Mutating a nanobody against a DUF4286 protein

The target was a DUF4286 domain-containing protein from Bacteroidales, possibly just one domain of it.

Target sequence: MHLINTSFHAAKPIADAIIGDVRTILMPLMTGSSLFTDIVMAEILVEVDPDCKSFTLQGKADDLNKAMEWFQHEGQEFFNGLHRRYGQNVVYFTTPMRII

Starting nanobody (VHH) binder: QVQLVETGGGLVQAGGSLRLSCAASGNISSIVLMGWFRQAPGKQRELVAAIDRMLITQYADSVKGRFTISRDNTKGSVYLQMNSLKPEDTAVYYCAAMTGPPSIRGWNYWGRGTQVTVSS

Predicted complex (target, then binder):
Amino acid sequence: MHLINTSFHAAKPIADAIIGDVRTILMPLMTGSSLFTDIVMAEILVEVDPDCKSFTLQGKADDLNKAMEWFQHEGQEFFNGLHRRYGQNVVYFTTPMRII
Amino acid sequence: QVQLVETGGGLVQAGGSLRLSCAASGNISSIVLMGWFRQAPGKQRELVAAIDRMLITQYADSVKGRFTISRDNTKGSVYLQMNSLKPEDTAVYYCAAMTGPPSIRGWNYWGRGTQVTVSS
């Protein structure tokens, strides 16, 4: 079993819009794929940069290779949209982990 | 710590291709995001492309479809294949890496840069 974690670090004025996009676009796409379970979004409460709001999106996946492939194709389309709209005002990256 | 070394820059005619390489050394397991930036004379440095551990990519609109970023996670190497080069792609290209703590300012490590010159 794997935990797939996407971290988002966004300038505060645009952070709520990005949270909305993740909730209304990315999370439904992940659910519809049937590759992920226990999909949860959470805010990171430790503030490292006062100009940023940081949050995560996590999902569990049995098949890491299929999850990676999904993120590189269907997920990539969503991330391309974020980059086009917000440029360098958002940083995001996805980390695959094994549940131990 | 992380050290980044770029190679592959040079002079090329418009329409040509170059491949940039970035070798990372040191604590490469701490790198969450790698990318290429460029800076032309008198301009601000801009993100060209980035790639994470899941191989999810980002591209500047001006290079999308022409440039391809790739990453070898086992070697800590990142590559930028640049096709259909234009004179406006002329710049110093920098390899960069992000470790913790991440933020919009969090690109922590930078190479010295490699010059790319595209002649008309």

The target's site centred on the strand V90 to P96, with helical residues such as F71, Q76, F79 and H83 on one side, and A10, A11 and the loop around D49 on the other. The binder's CDR2 loop met the strand and helical face, while CDR3 covered the other side. Numbering is sequential along each chain, not by an antibody scheme. All structures and binding outcomes here were computed, and none was measured.

Each step mutated the working design, the best so far, and only improvements were carried forward.

Step 1. The mutations were L33Y's counterpart-free pair L33->Y + D52->L. Binder L33, in CDR1, grazed target V91, Y92 and F93, while binder D52, in CDR2, lay against target F93 and T94 and hydrogen-bonded to the T94 backbone. With both, the binder was predicted to bind far less tightly. No reliable pose emerged, and the mutations' effects could not be separated.

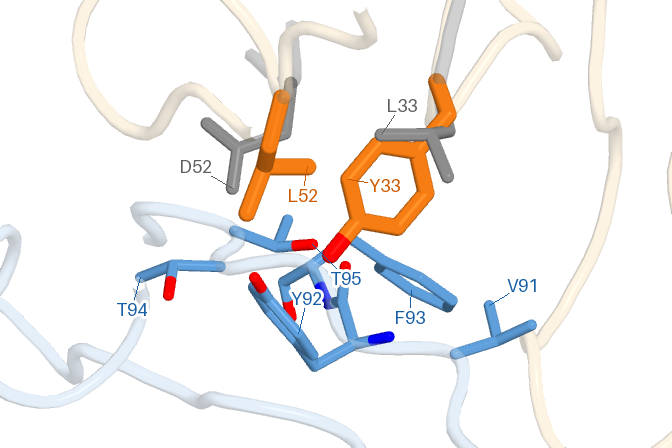
L33->Y + D52->L laid onto the earlier pose near target V91 to T95, with old side chains gray, new ones orange and target residues blue. Dashes in these pictures mark polar contacts in a single prediction; the text follows the consensus of the predictions, so the two can differ.

Step 2. L33->S + S103->I changed the same lightly touching binder leucine and a CDR3 serine resting on target D49. This variant fell far short of the working design in predicted binding. It could not be placed confidently, leaving the cause unresolved.

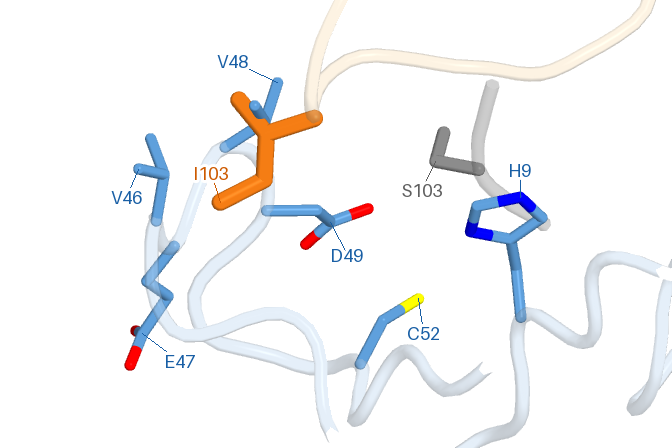
S103->I laid onto the earlier pose near target H9, V48 and D49.

Step 3. I104->N replaced a CDR3 isoleucine nestled against target A10, A11, C52 and N89. The computed binding outlook was strongly negative, with no dependable pose. A polar amide probably suited this largely nonpolar patch poorly, since burying it costs hydrogen bonds to water.

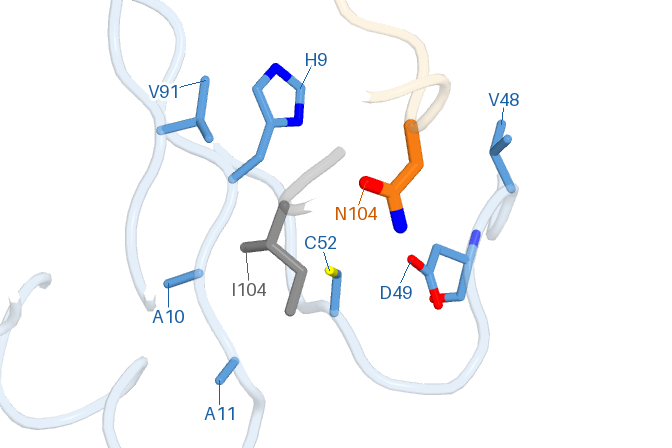
I104->N laid onto the earlier pose near target A10, A11 and C52.

Step 4. D52->H put a ring in place of the binder aspartate that bonded to the target's T94 backbone. It rendered the modelled binder far less sticky, without a trustworthy pose. A carboxylate readily accepts a hydrogen bond from a backbone NH, and histidine may have failed to reproduce that geometry.

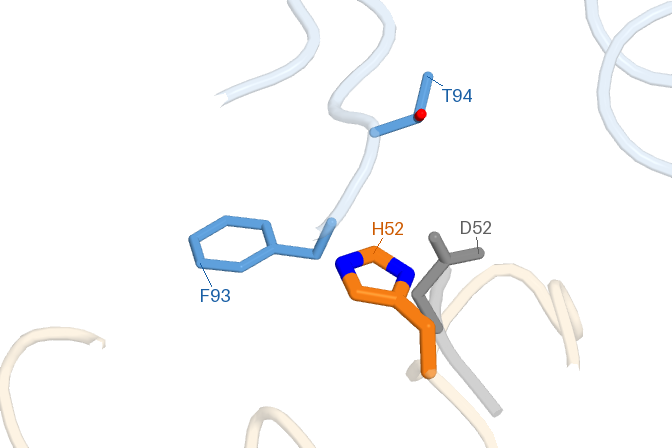
D52->H beside target F93 and T94.

Step 5. L55->M altered a CDR2 leucine that only brushed target Q72 and Q76. The binder was predicted to hold on about as firmly. Methionine settled against target Q72, while binder R105 stopped packing against target D51. Position 55 was probably too peripheral to matter much.

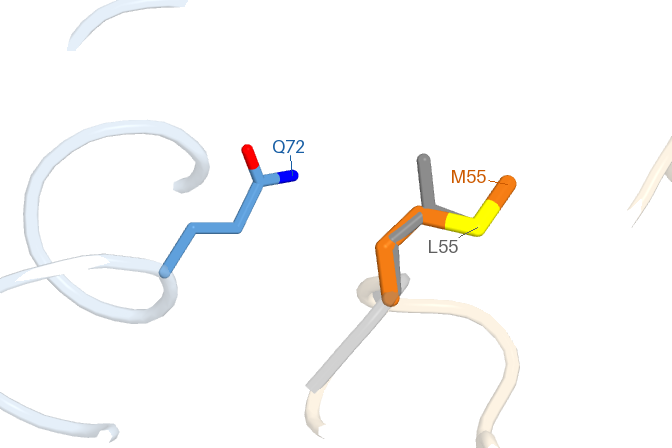
L55->M beside target Q72.

Step 6. Y59->T + I104->L changed a CDR2 tyrosine whose backbone bonded to target H83, and the binder isoleucine on the target's A10 and A11 patch. In the model, the pair left the binder better at binding, and both joined the working design. T59 barely reached target H83; L104 traded target A10 for V90 and V91. Hydrogen bonds appeared from the binder's L47 backbone to target Q88 and from binder Q58 to the target's Y92 backbone, though binder R105 lost its packing against target D51. Leucine may have seated the binder better while staying nonpolar, but neither mutation was tested alone.

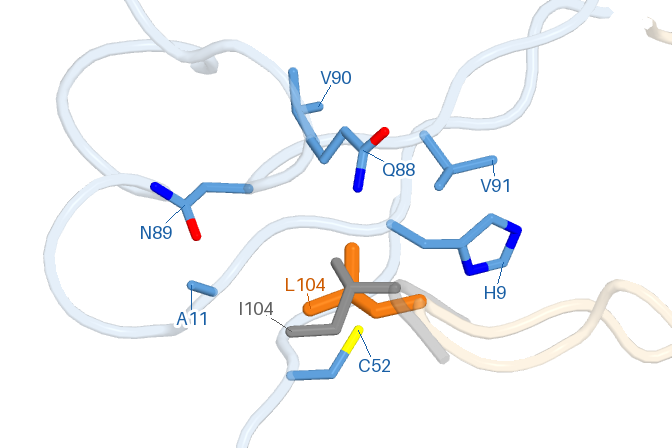
I104->L among target A11, C52, N89, V90 and V91.

Step 7. L33->R put a charge where the binder skimmed target V91, Y92 and F93. With it, the binder was predicted to bind less tightly. Arginine made similarly faint contact, the hydrogen bonds gained in step 6 disappeared, and binder Q58 bonded to target H83 instead. A long, charged side chain beside this hydrophobic stretch may have shifted the binder.

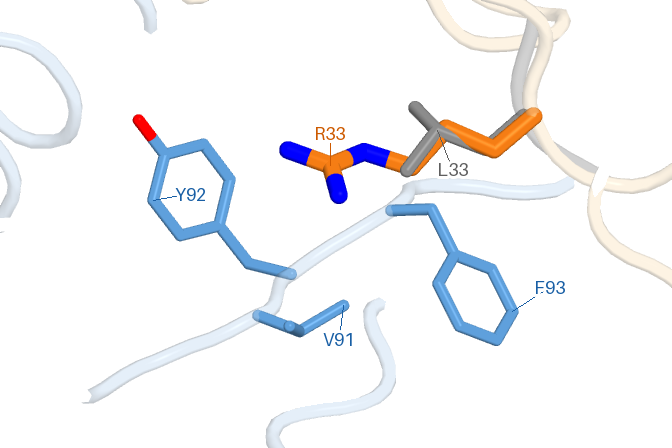
L33->R beside target V91, Y92 and F93.

Step 8. D52->T kept a small polar residue where the binder met target F93 and T94. This variant greatly underperformed the working design in predicted binding and gave no convincing pose. Polarity alone seemed insufficient, perhaps because threonine lacks aspartate's reach and charge.

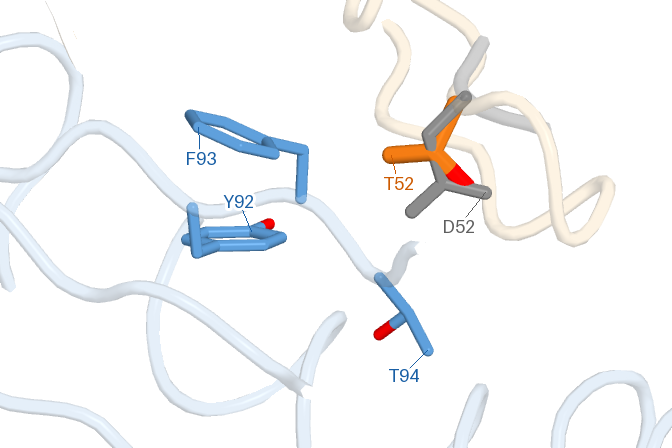
D52->T laid onto the earlier pose near target Y92, F93 and T94.

Step 9. D52->L, now alone, exchanged the binder aspartate at target T94 for a similarly shaped hydrocarbon. The predicted outlook was strongly negative, and the pose was uncertain. Leucine's side chain cannot hydrogen-bond, which suggested that shape was insufficient too.

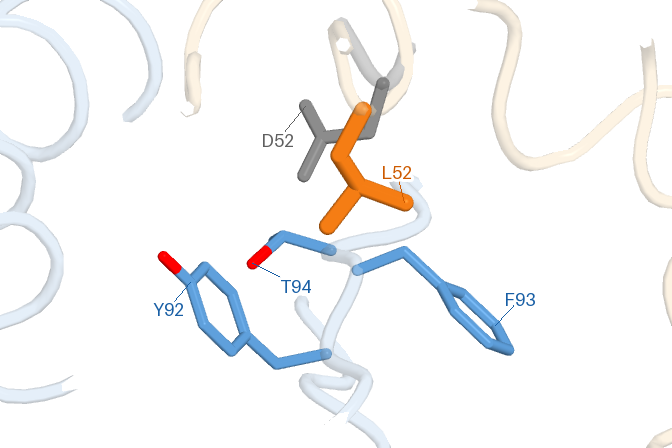
D52->L laid onto the earlier pose near target Y92, F93 and T94.

Step 10. T57->W enlarged a CDR2 residue that hydrogen-bonded to target Q76 through backbone and side chain. It made the modelled binder less sticky. Tryptophan kept that bonding and added packing against Q76, and binder L33 closed onto target F93, but the hydrogen bonds from step 6 were lost. Accommodating the large ring probably disturbed the fit elsewhere.

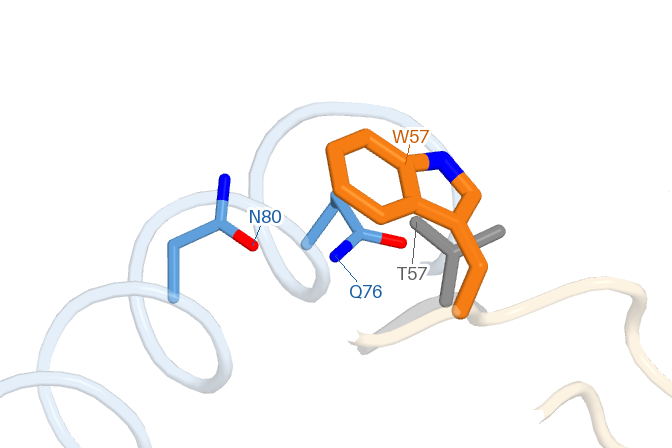
T57->W beside target Q76 and N80.

Step 11. T59->I changed the binder threonine that scarcely met target H83. The binder was expected to hold the target about as firmly. Its backbone regained the hydrogen bond to H83, which apparently added little.

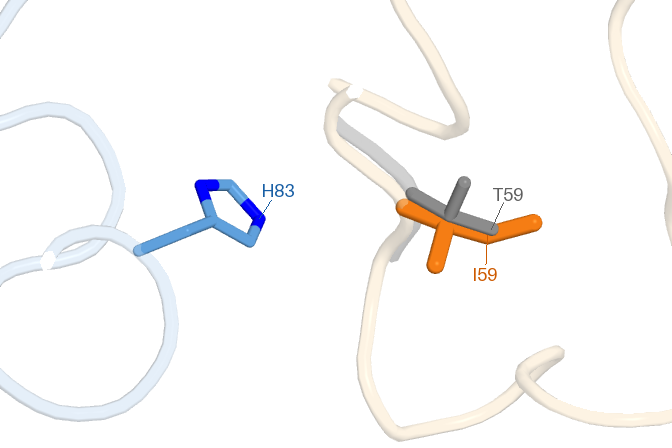
T59->I beside target H83.

Step 12. D52->W placed the largest side chain where the binder contacted target F93 and T94. In the model, it left the binder far worse at binding, with no credible pose. Losing the carboxylate was again the likely cause, perhaps compounded by crowding.

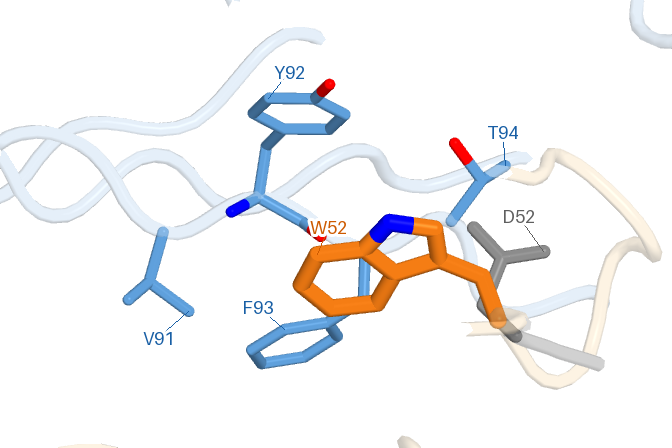
D52->W laid onto the earlier pose near target V91 to T94.

Step 13. L33->I + I56->L swapped binder residues for their isomers. L33 had grazed the target strand, and I56, in CDR2, had pressed against target F71, F79 and T94. With both, the binder was predicted to bind less tightly. I33 engaged target F93, while L56 kept target F79 but exchanged F71 and T94 for Q76 and Y92. Despite extra packing elsewhere, the backbones of binder L47 and M54 lost their bonds to target Q88 and Q72, respectively. Leaving F71 may have been costly, though either mutation could have been responsible.

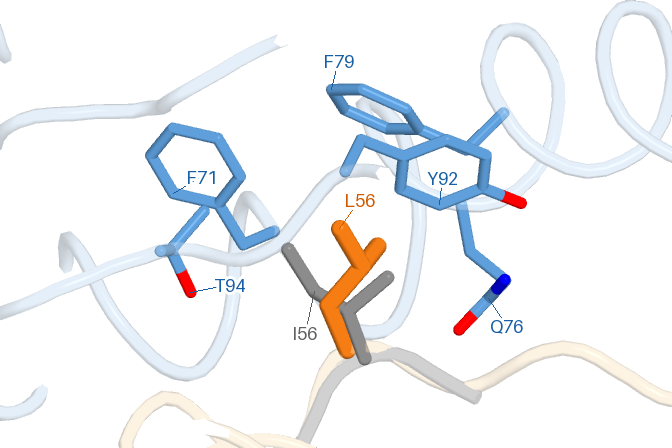
I56->L among target F71, Q76, F79, Y92 and T94.

Step 14. R53->L replaced a CDR2 arginine in glancing contact with target M68, T94 and P96. This variant outperformed the working design in predicted binding and took its place. Leucine rested on target P96, although binder L47 lost its bond to target Q88. Removing a long, charged side chain from mostly nonpolar surroundings plausibly helped.

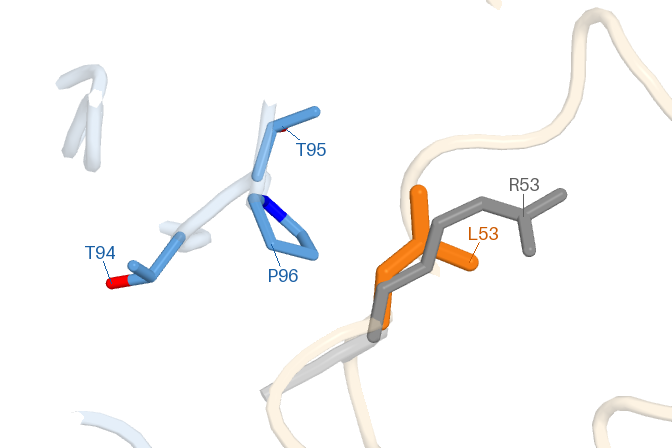
R53->L beside target T94, T95 and P96.

Step 15. L53->P changed the new binder leucine lying on target P96. The computed outlook was roughly neutral. Proline only skimmed the target, but binder M54 gained packing against target T95 and a backbone-to-backbone hydrogen bond with target T94. These may have compensated, or being rid of arginine mattered more than leucine's packing. L53 stayed.

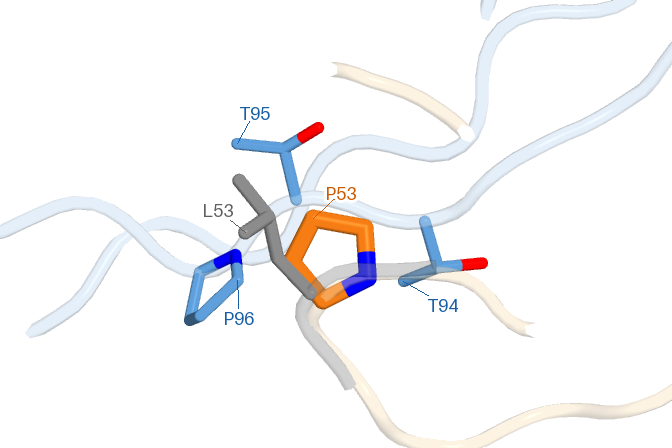
L53->P beside target T94, T95 and P96.

Step 16. Q58->R lengthened a CDR2 residue that lay against target Y92 and bonded to its backbone. It rendered the modelled binder stickier and was carried forward. Arginine preserved those interactions and also packed against target H83. Its length probably let it bridge strand and helix while still donating a hydrogen bond.

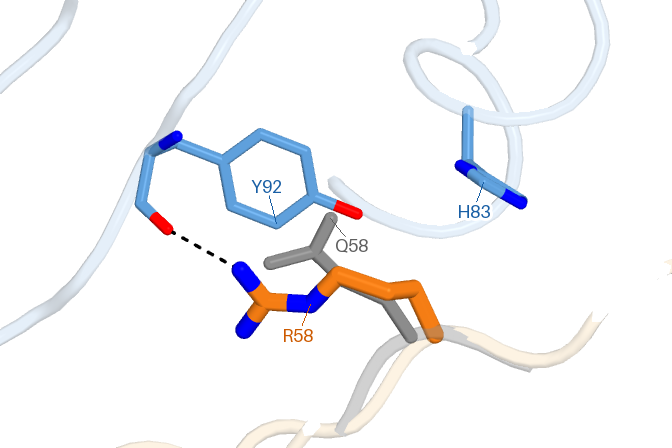
Q58->R beside target H83 and Y92.

Step 17. L55->D put a charge at a binder position that by then leaned on target Q72. The binder was predicted to hold on about as firmly. Aspartate kept that contact, consistent with a tolerant, probably water-exposed edge.

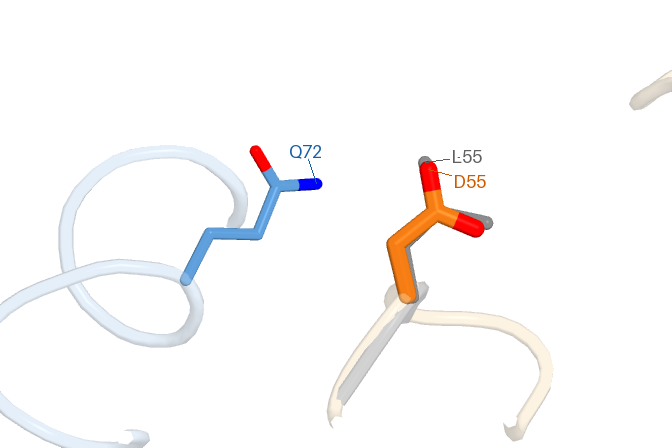
L55->D beside target Q72.

Step 18. L104->Y enlarged the binder leucine that now contacted target A10, A11, C52, N89 and V90, its backbone bonded to target D49. In the model, it left the binder worse at binding. Tyrosine added target V91 but lost the backbone bond. Binder S103 bonded to D49 instead, and binder K64 was no longer near the like-charged target R84, yet these did not compensate. The ring was probably too bulky for the patch.

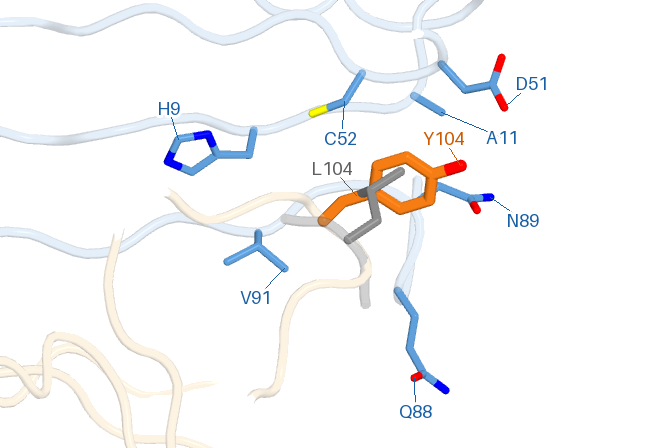
L104->Y among target A11, C52, N89 and V91.

Step 19. T59->L revisited the binder threonine at the fringe of target H83. With it, the binder was predicted to bind about as tightly, so T59 stayed. As with isoleucine, the backbone bond to H83 returned, apparently with little benefit.

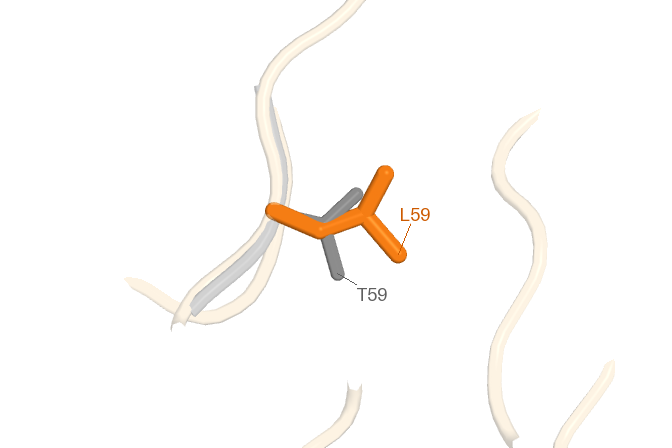
T59->L, with no target residue close enough to be drawn.

The best design overall carried R53->L + Q58->R + Y59->T + I104->L. It was predicted to bind far better than the start, with moderate confidence in the modelled interface.

Final sequence: QVQLVETGGGLVQAGGSLRLSCAASGNISSIVLMGWFRQAPGKQRELVAAIDLMLITRTADSVKGRFTISRDNTKGSVYLQMNSLKPEDTAVYYCAAMTGPPSLRGWNYWGRGTQVTVSS

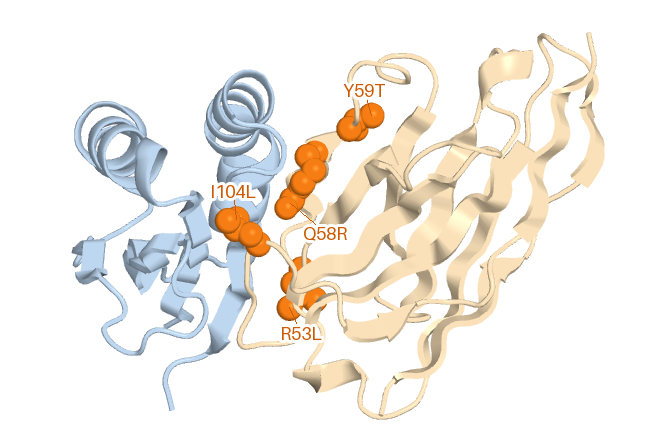
The whole final complex, with the target pale blue, the binder pale orange and side chains differing from the start as orange spheres.

The predictions favored a binder that hydrogen-bonded to the backbone of the target's central strand and placed nonpolar side chains on either side. Binder position 52 called for aspartate, facing target T94; histidine, threonine, leucine and tryptophan all fared far worse. Binder 58 favored arginine, spanning target Y92 and H83. Binder 104 suited a medium aliphatic residue, leucine or isoleucine, over asparagine or tyrosine, and binder 53 did better with leucine or proline than with arginine.

Binder M54 and I56 covered the hydrophobic surface around target F71, and binder V32 and P102 covered target F93, although none was mutated alone. Binder positions 55 and 59 tolerated the substitutions tried. The predictions argued against arginine at binder 33 and tryptophan at binder 57, where local contacts survived but hydrogen bonds elsewhere were lost.